Designing a minibinder for chemotaxis protein CheW from Clostridiaceae

Target sequence: MQVVVFTLGSEKFALETRIVHGIEKMMTITRVPTAPYYIKGLANLRGSIISVINLKSYLNMDNINEEDNIIIIELGEEKVGIMVDNVHEVVDISHDMIERVNDASSYIKGVINFQDSVVTLLEGEMLLEQ

Starting binder sequence: SVEKIIKKLAKTLKDNGISDKMIEVAIKIIKKYSPELTEKQLENMAQFIIILLIKFGITNEEDLIEAVDEFFKVLIKEEEEANQ

Backbone model:
């Protein structure tokens, strides 16, 4: 499978490219009253209005760096923007490289140990399923 | 056409259980901004309203009006930057 690797602060994460429609630079986001705390707001992506989430907020992480990119993912028939600090690379991995994490949230598929880094693989289709 | 946008907006909101009062507010908003926006921009505004009411469940008229006013400013700013 192929994954896109990105950062939130000092930590590395990945999403399977199967659900990724594109990677954008930060765009203007309109705040939504009464939205959940992890919803940054709504953005106009080339004529489509999409929800944009702050992934650091969703994961309850401290926000040290500015979010420079938005990863566009498809959840069912809906597109959602995921704010991340930086997008690094796309890599091929095999399923046996993924170590499962017991008692992890449903949106965590596992952990990938590369030679010089540890990457948390997210189950993108399970984001926002709670 | 503005009338088609209003008809589609109202039907979508009604089909999703939005109150007649909030549907009326949404229609008034579209009519208010229709002279200021292109048809494409107005379709985007209608879609924005649909998401606020259906997905985010906004029931407060003032919250809807304020959010759409902010979105209007974004649409106008984007148009000005594209025309420079």
């Amino acid at each position: 499978m192929q994954v896109v690797v990105f950062t939130l602060g000092s930590e590395k994460f990945a999403l399977e490219t199967r659900i990724v429609h594109g990677i954008e630079k930060m765009m203007t986001i309109t705040r939504v009253p009464t939205a959940p705390y992890y919803i940054k707001g709504l953005a106009n992506l080339r004529g489509s209005i999409i929800s944009v989430i702050n992934l650091k907020s969703y994961l309850n992480m401290d926000n040290i760096n500015e979010e420079d990119n938005i990863i566009i993912i498809e959840l069912g028939e809906e597109k959602v923007g995921i704010m991340v600090d930086n997008v690094h690379e796309v890599v091929d991995i095999s399923h046996d490289m993924i170590e499962r994490v017991n008692d992890a949230s449903s949106y965590i598929k596992g952990v990938i140990n590369f030679q010089d880094s540890v990457v948390t693989l997210l189950e993108g289709e399970m984001l926002l399923e709670q | 056409s503005v009338e088609k946008i209003i008809k589609k907006l109202a039907k979508t909101l009604k089909d999703n259980g939005i109150s007649d009062k909030m549907i009326e507010v949404a229609i008034k908003i579209i009519k208010k901004y229709s002279p200021e926006l292109t048809e494409k921009q107005l379709e985007n505004m209608a879609q924005f309203i649909i998401i606020l009411l259906i997905k985010f469940g906004i029931t407060n008229e003032e919250d809807l009006i304020e959010a759409v006013d902010e979105f209007f400013k974004v649409l106008i700013k984007e148009e000005e930057e594209a025309n420079q």

All structures and binding effects described here are computed predictions, not experimental measurements.

Round 1. Binder F56, in helix 3, rests against target V32, A35, P36, I39 and L42. What does F to Y at position 56 do?

Prediction: The modelled interaction gets stronger, and Y56 is carried forward. Tyrosine gives up the contact with L42, keeps the others and hydrogen bonds to target S51. It probably suits this spot because its ring covers the nonpolar patch while its hydroxyl reaches a polar neighbor.

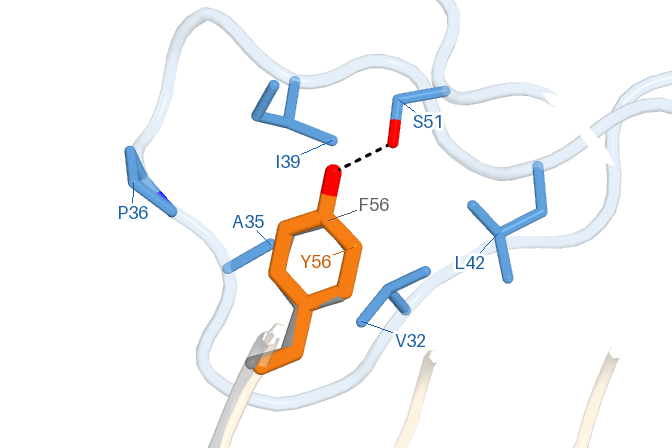
F to Y at position 56 beside target V32, A35, P36, I39, L42 and S51, with the old side chain gray, the new one orange and target residues blue. Each close-up shows one of several predicted models, with close polar atoms joined by dashes; the text follows the consensus of the predictions, so the two can differ.

Round 2. Binder E78, in helix 4, only grazes target N44. How does E to H at position 78 compare with the best design so far?

Prediction: Predicted affinity falls sharply, so E78 stays. Histidine makes no lasting contact with the target, and binder N44 loses touch with target G47. The glutamate's charge or hydrogen bonding may matter more than its faint contact suggests.

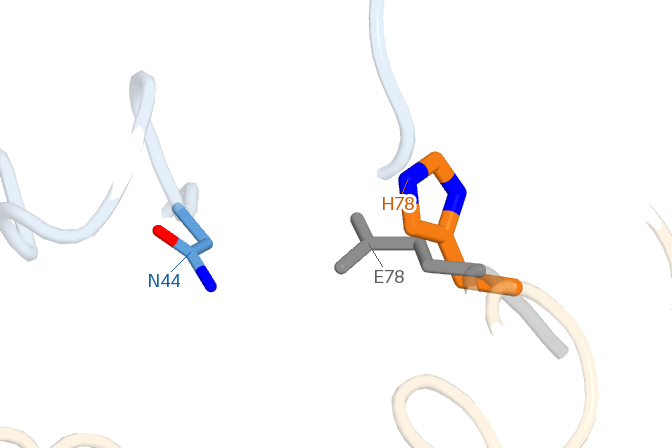
E to H at position 78, with target N44.

Round 3. Binder D63, in helix 4, lies against target P33. What follows from D to L at position 63?

Prediction: Predicted affinity is about the same, and the design keeps D63. Leucine also lies against P33, while the contact between binder N44 and target G47 disappears. The proline seems to accept either a charged or a nonpolar neighbor here.

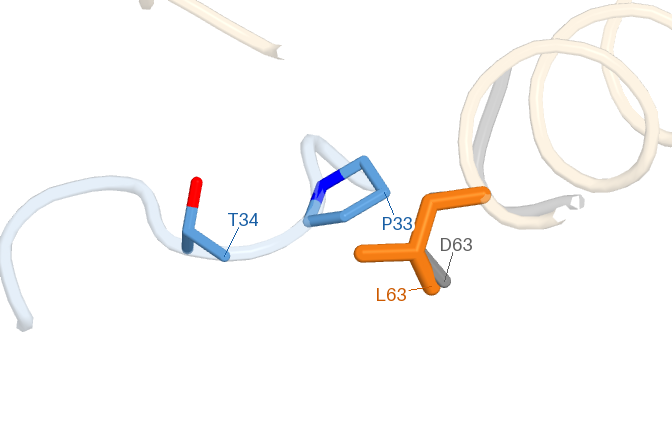
D to L at position 63, with target P33 and T34.

Round 4. Binder L52, in helix 3, sits against target V32 and L42. What is the effect of L to K at position 52?

Prediction: The variant is a much poorer predicted binder and is set aside. It cannot be placed reliably on the target, so its contacts are unknown. A likely cause is the cost of burying a charge against two hydrocarbon side chains.

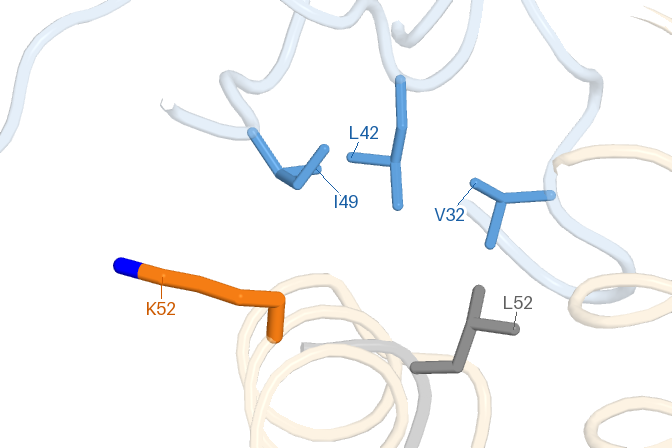
L to K at position 52, overlaid on the earlier design's pose, with target V32, L42 and I49.

Round 5. Binder N44, in helix 3, touches target G47. How does the design respond to N to H at position 44?

Prediction: The modelled interaction gets much weaker, and the asparagine remains. Histidine still touches G47 and even adds a hydrogen bond to target N44, so the contacts do not explain the loss. The ring may be too bulky for this site.

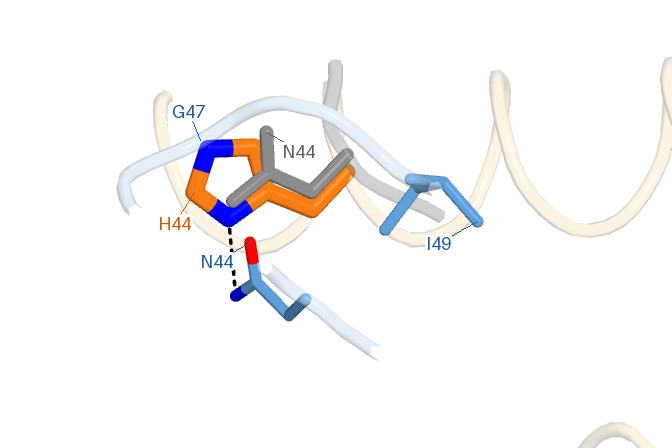
N to H at position 44, with target N44, G47 and I49.

Round 6. Binder L52 still meets target V32 and L42. What about L to D at position 52?

Prediction: Predicted affinity falls steeply, and L52 is retained. As with lysine, no trustworthy bound arrangement emerges. Since both signs of charge fare badly, this part of the target probably needs a nonpolar partner.

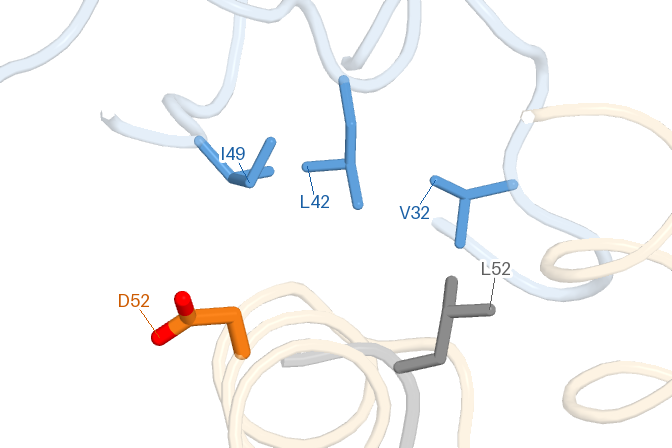
L to D at position 52, overlaid on the earlier design's pose, with target V32, L42 and I49.

Round 7. Binder Y56 covers target V32, A35, P36 and I39 and hydrogen bonds to S51. What comes of Y to K at position 56?

Prediction: This is a far poorer predicted binder, so Y56 stays. Its position on the target is too uncertain to read contacts from. A flexible, charged lysine presumably cannot replace the broad nonpolar face that phenylalanine and tyrosine both offer.

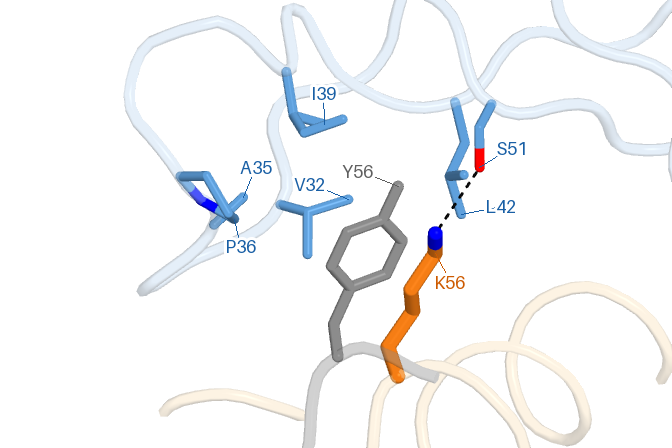
Y to K at position 56, with target V32, A35, P36, I39, L42 and S51.

Round 8. Binder F71, in helix 4, leans on target I49. How does F to I at position 71 fare?

Prediction: The modelled interaction weakens greatly, and F71 is kept. Isoleucine leaves I49 and only brushes target T30. Binder E78 gains contact with target N44, but binder Q47 loses its hydrogen bond to the target I49 backbone, and binder F48 and I58 part from target T30 and P33, respectively. The smaller side chain seems unable to span the gap, which may unsettle its neighbors.

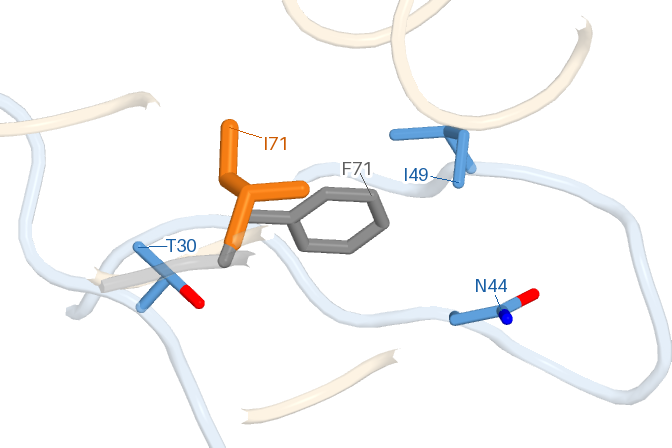
F to I at position 71, with target T30, N44 and I49.

Round 9. Binder E70, in helix 4, has only a faint contact with target T30. What happens with E to M at position 70?

Prediction: Predicted affinity falls, though less steeply than in the earlier losses, and E70 remains. Methionine skims target T30 and R31, while binder Y56 loses target P36. Removing a negative charge near the positive R31 may be unfavorable, and methionine finds little to bury itself against.

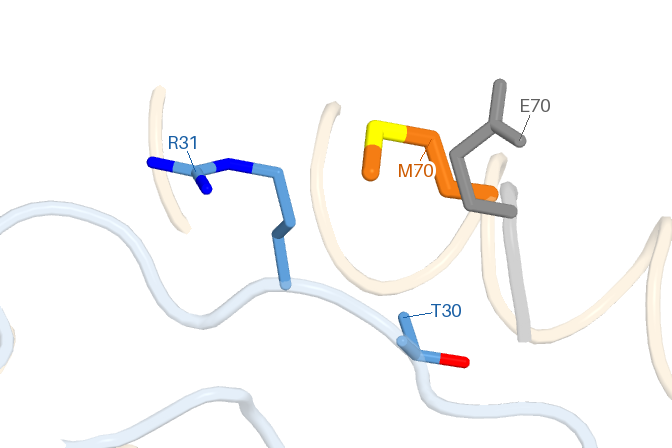
E to M at position 70, with target T30 and R31.

Round 10. Binder F48, in helix 3, nestles against target T30, L42 and I49. What does F to W at position 48 bring?

Prediction: The result is a much poorer predicted binder, and F48 stays. The model gives no dependable placement for the variant. Tryptophan is also aromatic, so the likely problem is fitting its larger double ring into a space that suits phenylalanine.

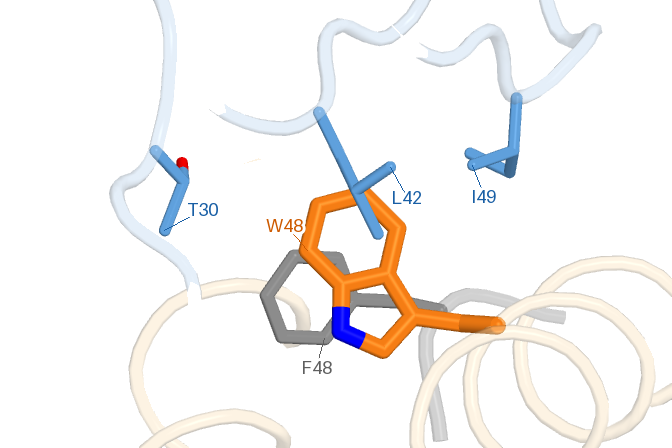
F to W at position 48, with target T30, L42 and I49.

Round 11. Binder L75, in helix 4, just reaches target N44. What is the outcome of L to F at position 75?

Prediction: Predicted affinity falls a long way, so the leucine is retained. Phenylalanine has the same marginal contact with N44. Binder E70 now meets target T30, but binder Q47 loses its hydrogen bond to the target I49 backbone. The effect may be indirect, with a differently shaped side chain shifting the helices.

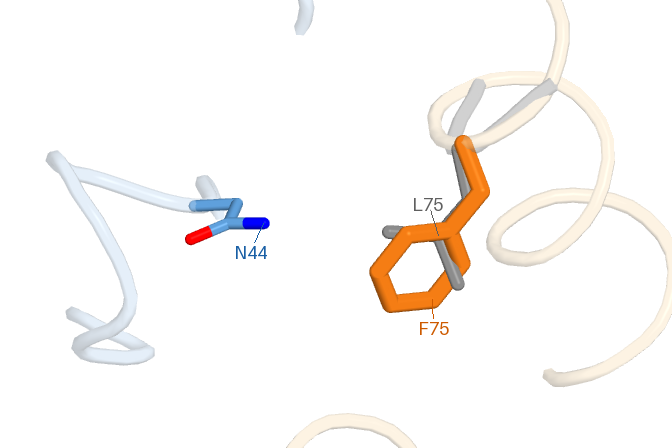
L to F at position 75, with target N44.

Round 12. Binder Q47, in helix 3, lies along target I49 and hydrogen bonds to its backbone. How does Q to V at position 47 turn out?

Prediction: The modelled interaction becomes far weaker, and Q47 is kept. Valine still touches I49, but its side chain cannot form a hydrogen bond. That probably leaves a backbone group on the target's strand without its partner.

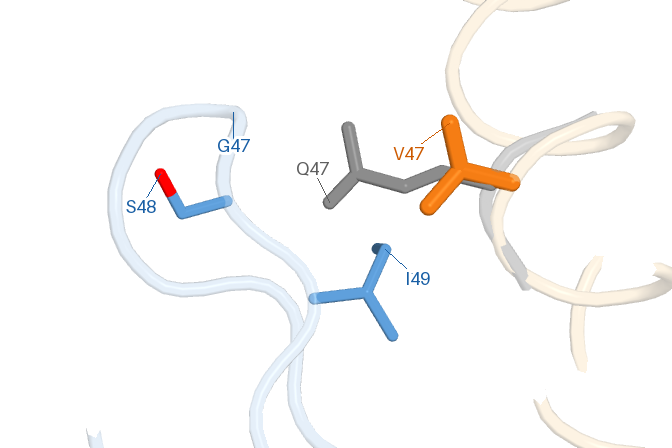
Q to V at position 47, with target G47, S48 and I49.

Round 13. Binder E78 still lightly touches target N44. What results from E to A at position 78?

Prediction: Alanine makes a much poorer predicted binder, so E78 remains. It has no persistent target contact. Binder E70 picks up target T30, and binder N44 again loses target G47, although that same loss carried no evident cost in round 3. With both histidine and alanine faring badly, the carboxylate itself seems important.

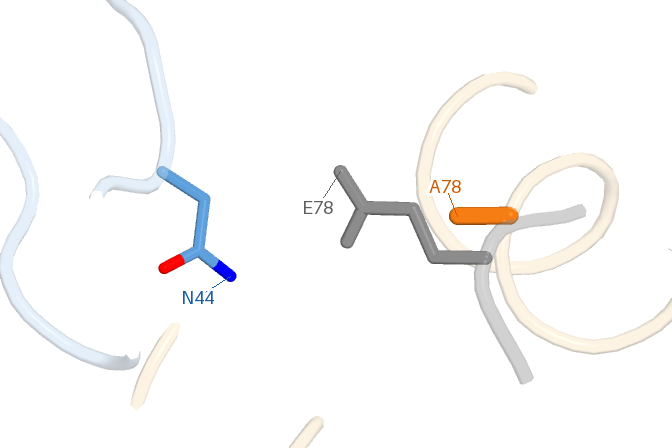
E to A at position 78, with target N44.

Round 14. Binder Q47 touches target I49 and bonds to its backbone. What does Q to I at position 47 change?

Prediction: Predicted affinity falls heavily, and the glutamine stays. Isoleucine keeps the nonpolar contact with I49 but not the hydrogen bond. Binder E70 gains a salt bridge to target R31, while binder N44 leaves target G47 and binder L52 leaves target L42. As with valine, a branched hydrocarbon appears to be no substitute for the amide.

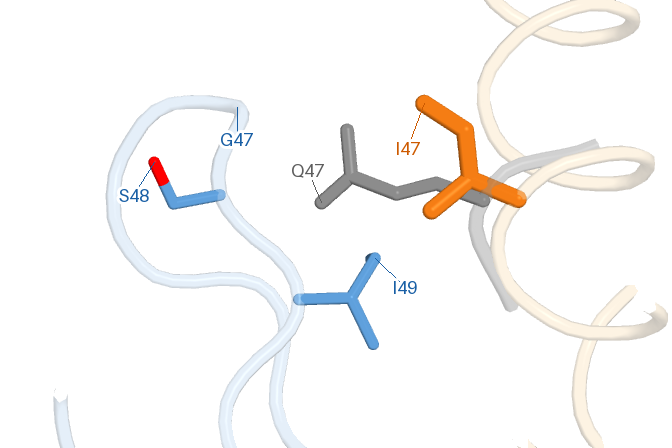
Q to I at position 47, with target G47, S48 and I49.

Round 15. Binder L75 makes only glancing contact with target N44. Where does L to V at position 75 lead?

Prediction: The modelled interaction gets much weaker, and L75 is kept. Valine holds no consistent contact with the target, but so small a change hardly explains the drop. Since larger and smaller side chains both do badly, leucine may be supporting the binder's own fold.

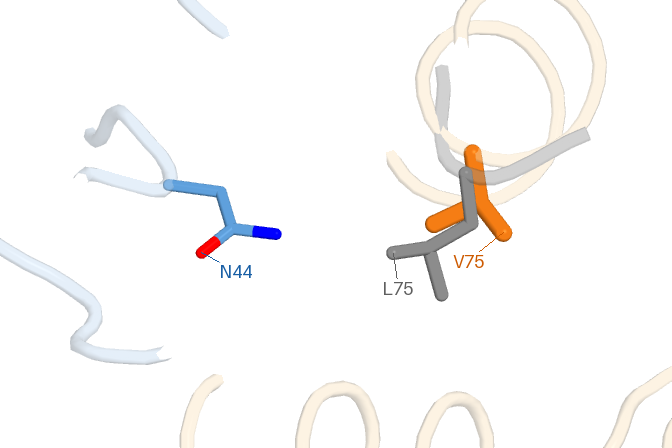
L to V at position 75, with target N44.

Round 16. Binder I58, in the loop between helices 3 and 4, rests on target P33. What is the effect of I to L at position 58?

Prediction: The variant is a better predicted binder, and L58 joins Y56 in the best design so far. Leucine itself only brushes target P33 and T34. However, binder Y56 gains a backbone hydrogen bond with target T34, and binder F71 now meets target N44. Moving the side chain's branch point may let the loop and its neighbors settle more closely.

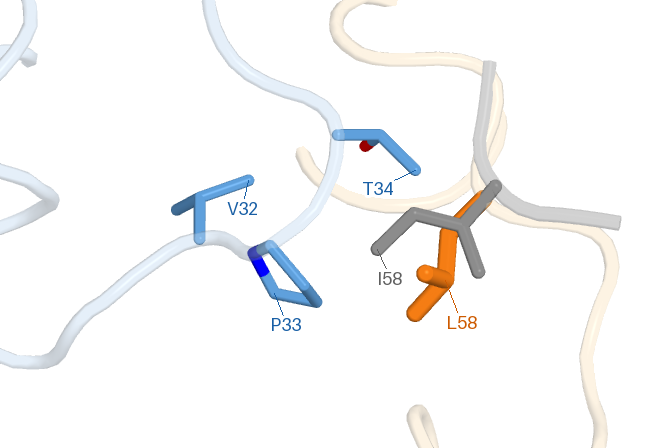
I to L at position 58, with target V32, P33 and T34.

Round 17. Binder F71 now contacts target N44 and I49. How does F to L at position 71 compare?

Prediction: Predicted affinity falls sharply, so F71 stays. Leucine loses both contacts and only grazes target T30. Binder K55 gains a hydrogen bond to target S51, but the bonds from binder Q47 to the target I49 backbone and from binder E78 to target N44 vanish, as does the contact of binder L52 with target L42. Together with isoleucine, this suggests that the site needs the ring's reach as well as its hydrophobicity.

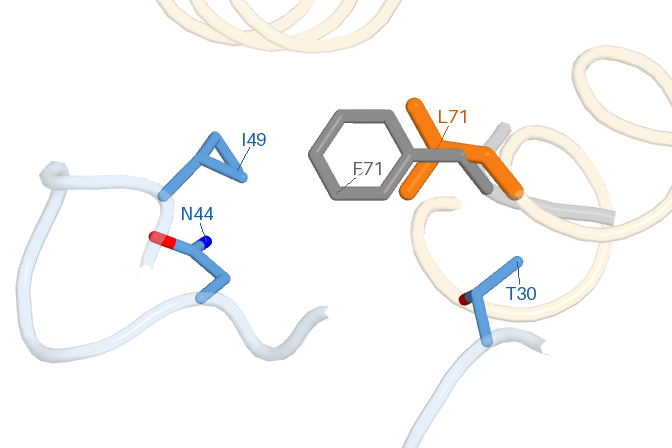
F to L at position 71, with target T30, N44 and I49.

Round 18. Binder N44 lies against target G47. What happens with N to T at position 44?

Prediction: Predicted affinity rises, and T44 is carried forward. Threonine touches target G47 and I49 and hydrogen bonds to the G47 backbone, as binder Q47 now does too. Glycine leaves its backbone accessible, and a compact side chain with a hydroxyl and a methyl probably fits there better than asparagine or the bulkier histidine.

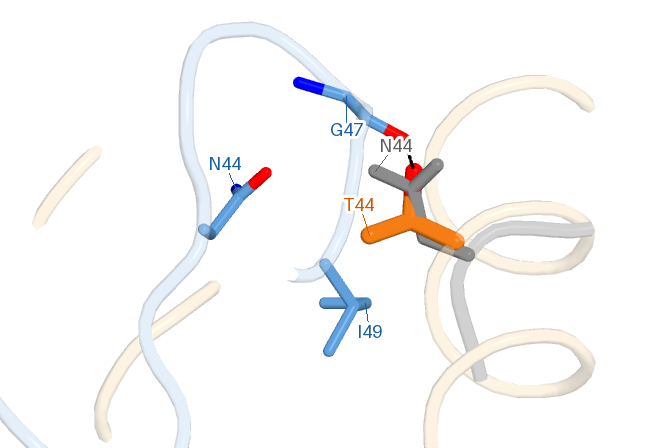
N to T at position 44, with target N44, G47 and I49.

Round 19. Binder L75 remains in slight contact with target N44. What follows from L to R at position 75?

Prediction: This is a far poorer predicted binder, and L75 is retained. Arginine also just skims N44. Binder F71 gains target T30, but hydrogen bonds are lost from binder Q47 to the target G47 backbone and from binder E78 to target N44. Like phenylalanine and valine, arginine may disturb the way leucine holds the binder's helices in place.

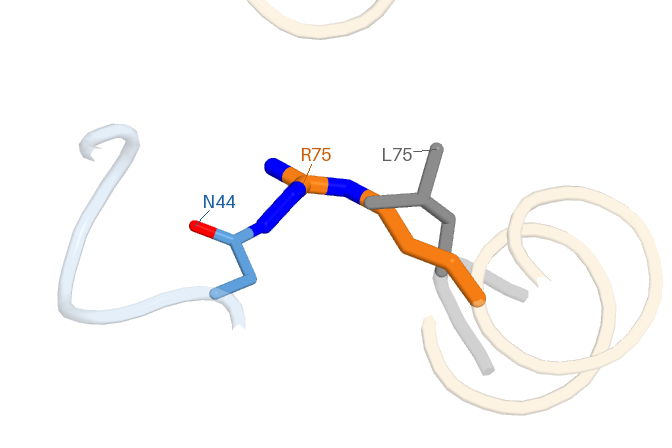
L to R at position 75, with target N44.

The best design overall comes from round 18 and combines three substitutions: N to T at position 44, F to Y at position 56 and I to L at position 58. It is a far better predicted binder than the starting design, and its interface is modelled with confidence.

Final binder sequence: SVEKIIKKLAKTLKDNGISDKMIEVAIKIIKKYSPELTEKQLETMAQFIIILLIKYGLTNEEDLIEAVDEFFKVLIKEEEEANQ

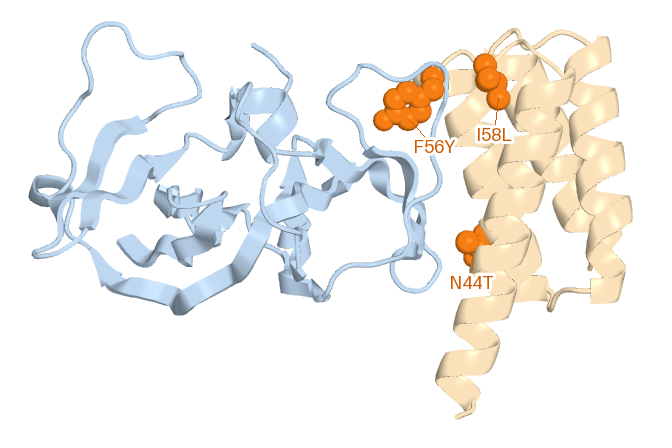
The whole final complex, with the target pale blue, the binder pale orange and the side chains that differ from the start as orange spheres.

For this target, the predictions favor a closely fitted nonpolar center. Binder F48 and L52 cover the surface formed by target T30, V32, L42 and I49, helped by the untested I51, while F71 reaches target N44 and I49 from helix 4. Position 56 favors an aromatic ring against the target's loop residues V32, A35, P36 and I39, with tyrosine adding a hydrogen bond to S51. In the binder's loop, leucine is preferred to isoleucine at position 58.

Around this center, the predictions favor well-placed polar groups: a small threonine at position 44 for the target G47 backbone, glutamine at 47 for the target G47 and I49 backbone, and glutamate at 78 for target N44. Binder K55 forms a salt bridge with target E78 and binder V74 touches target T28, though neither was varied. Position 63 accepts aspartate or leucine, whereas E70 and especially L75 are best left alone despite their faint contacts.

The predictions argue against charge at binder position 52, lysine at 56, bulkier rings at 44 or 48, smaller aliphatic side chains at 71, and giving up the hydrogen-bonding groups at 47 or 78.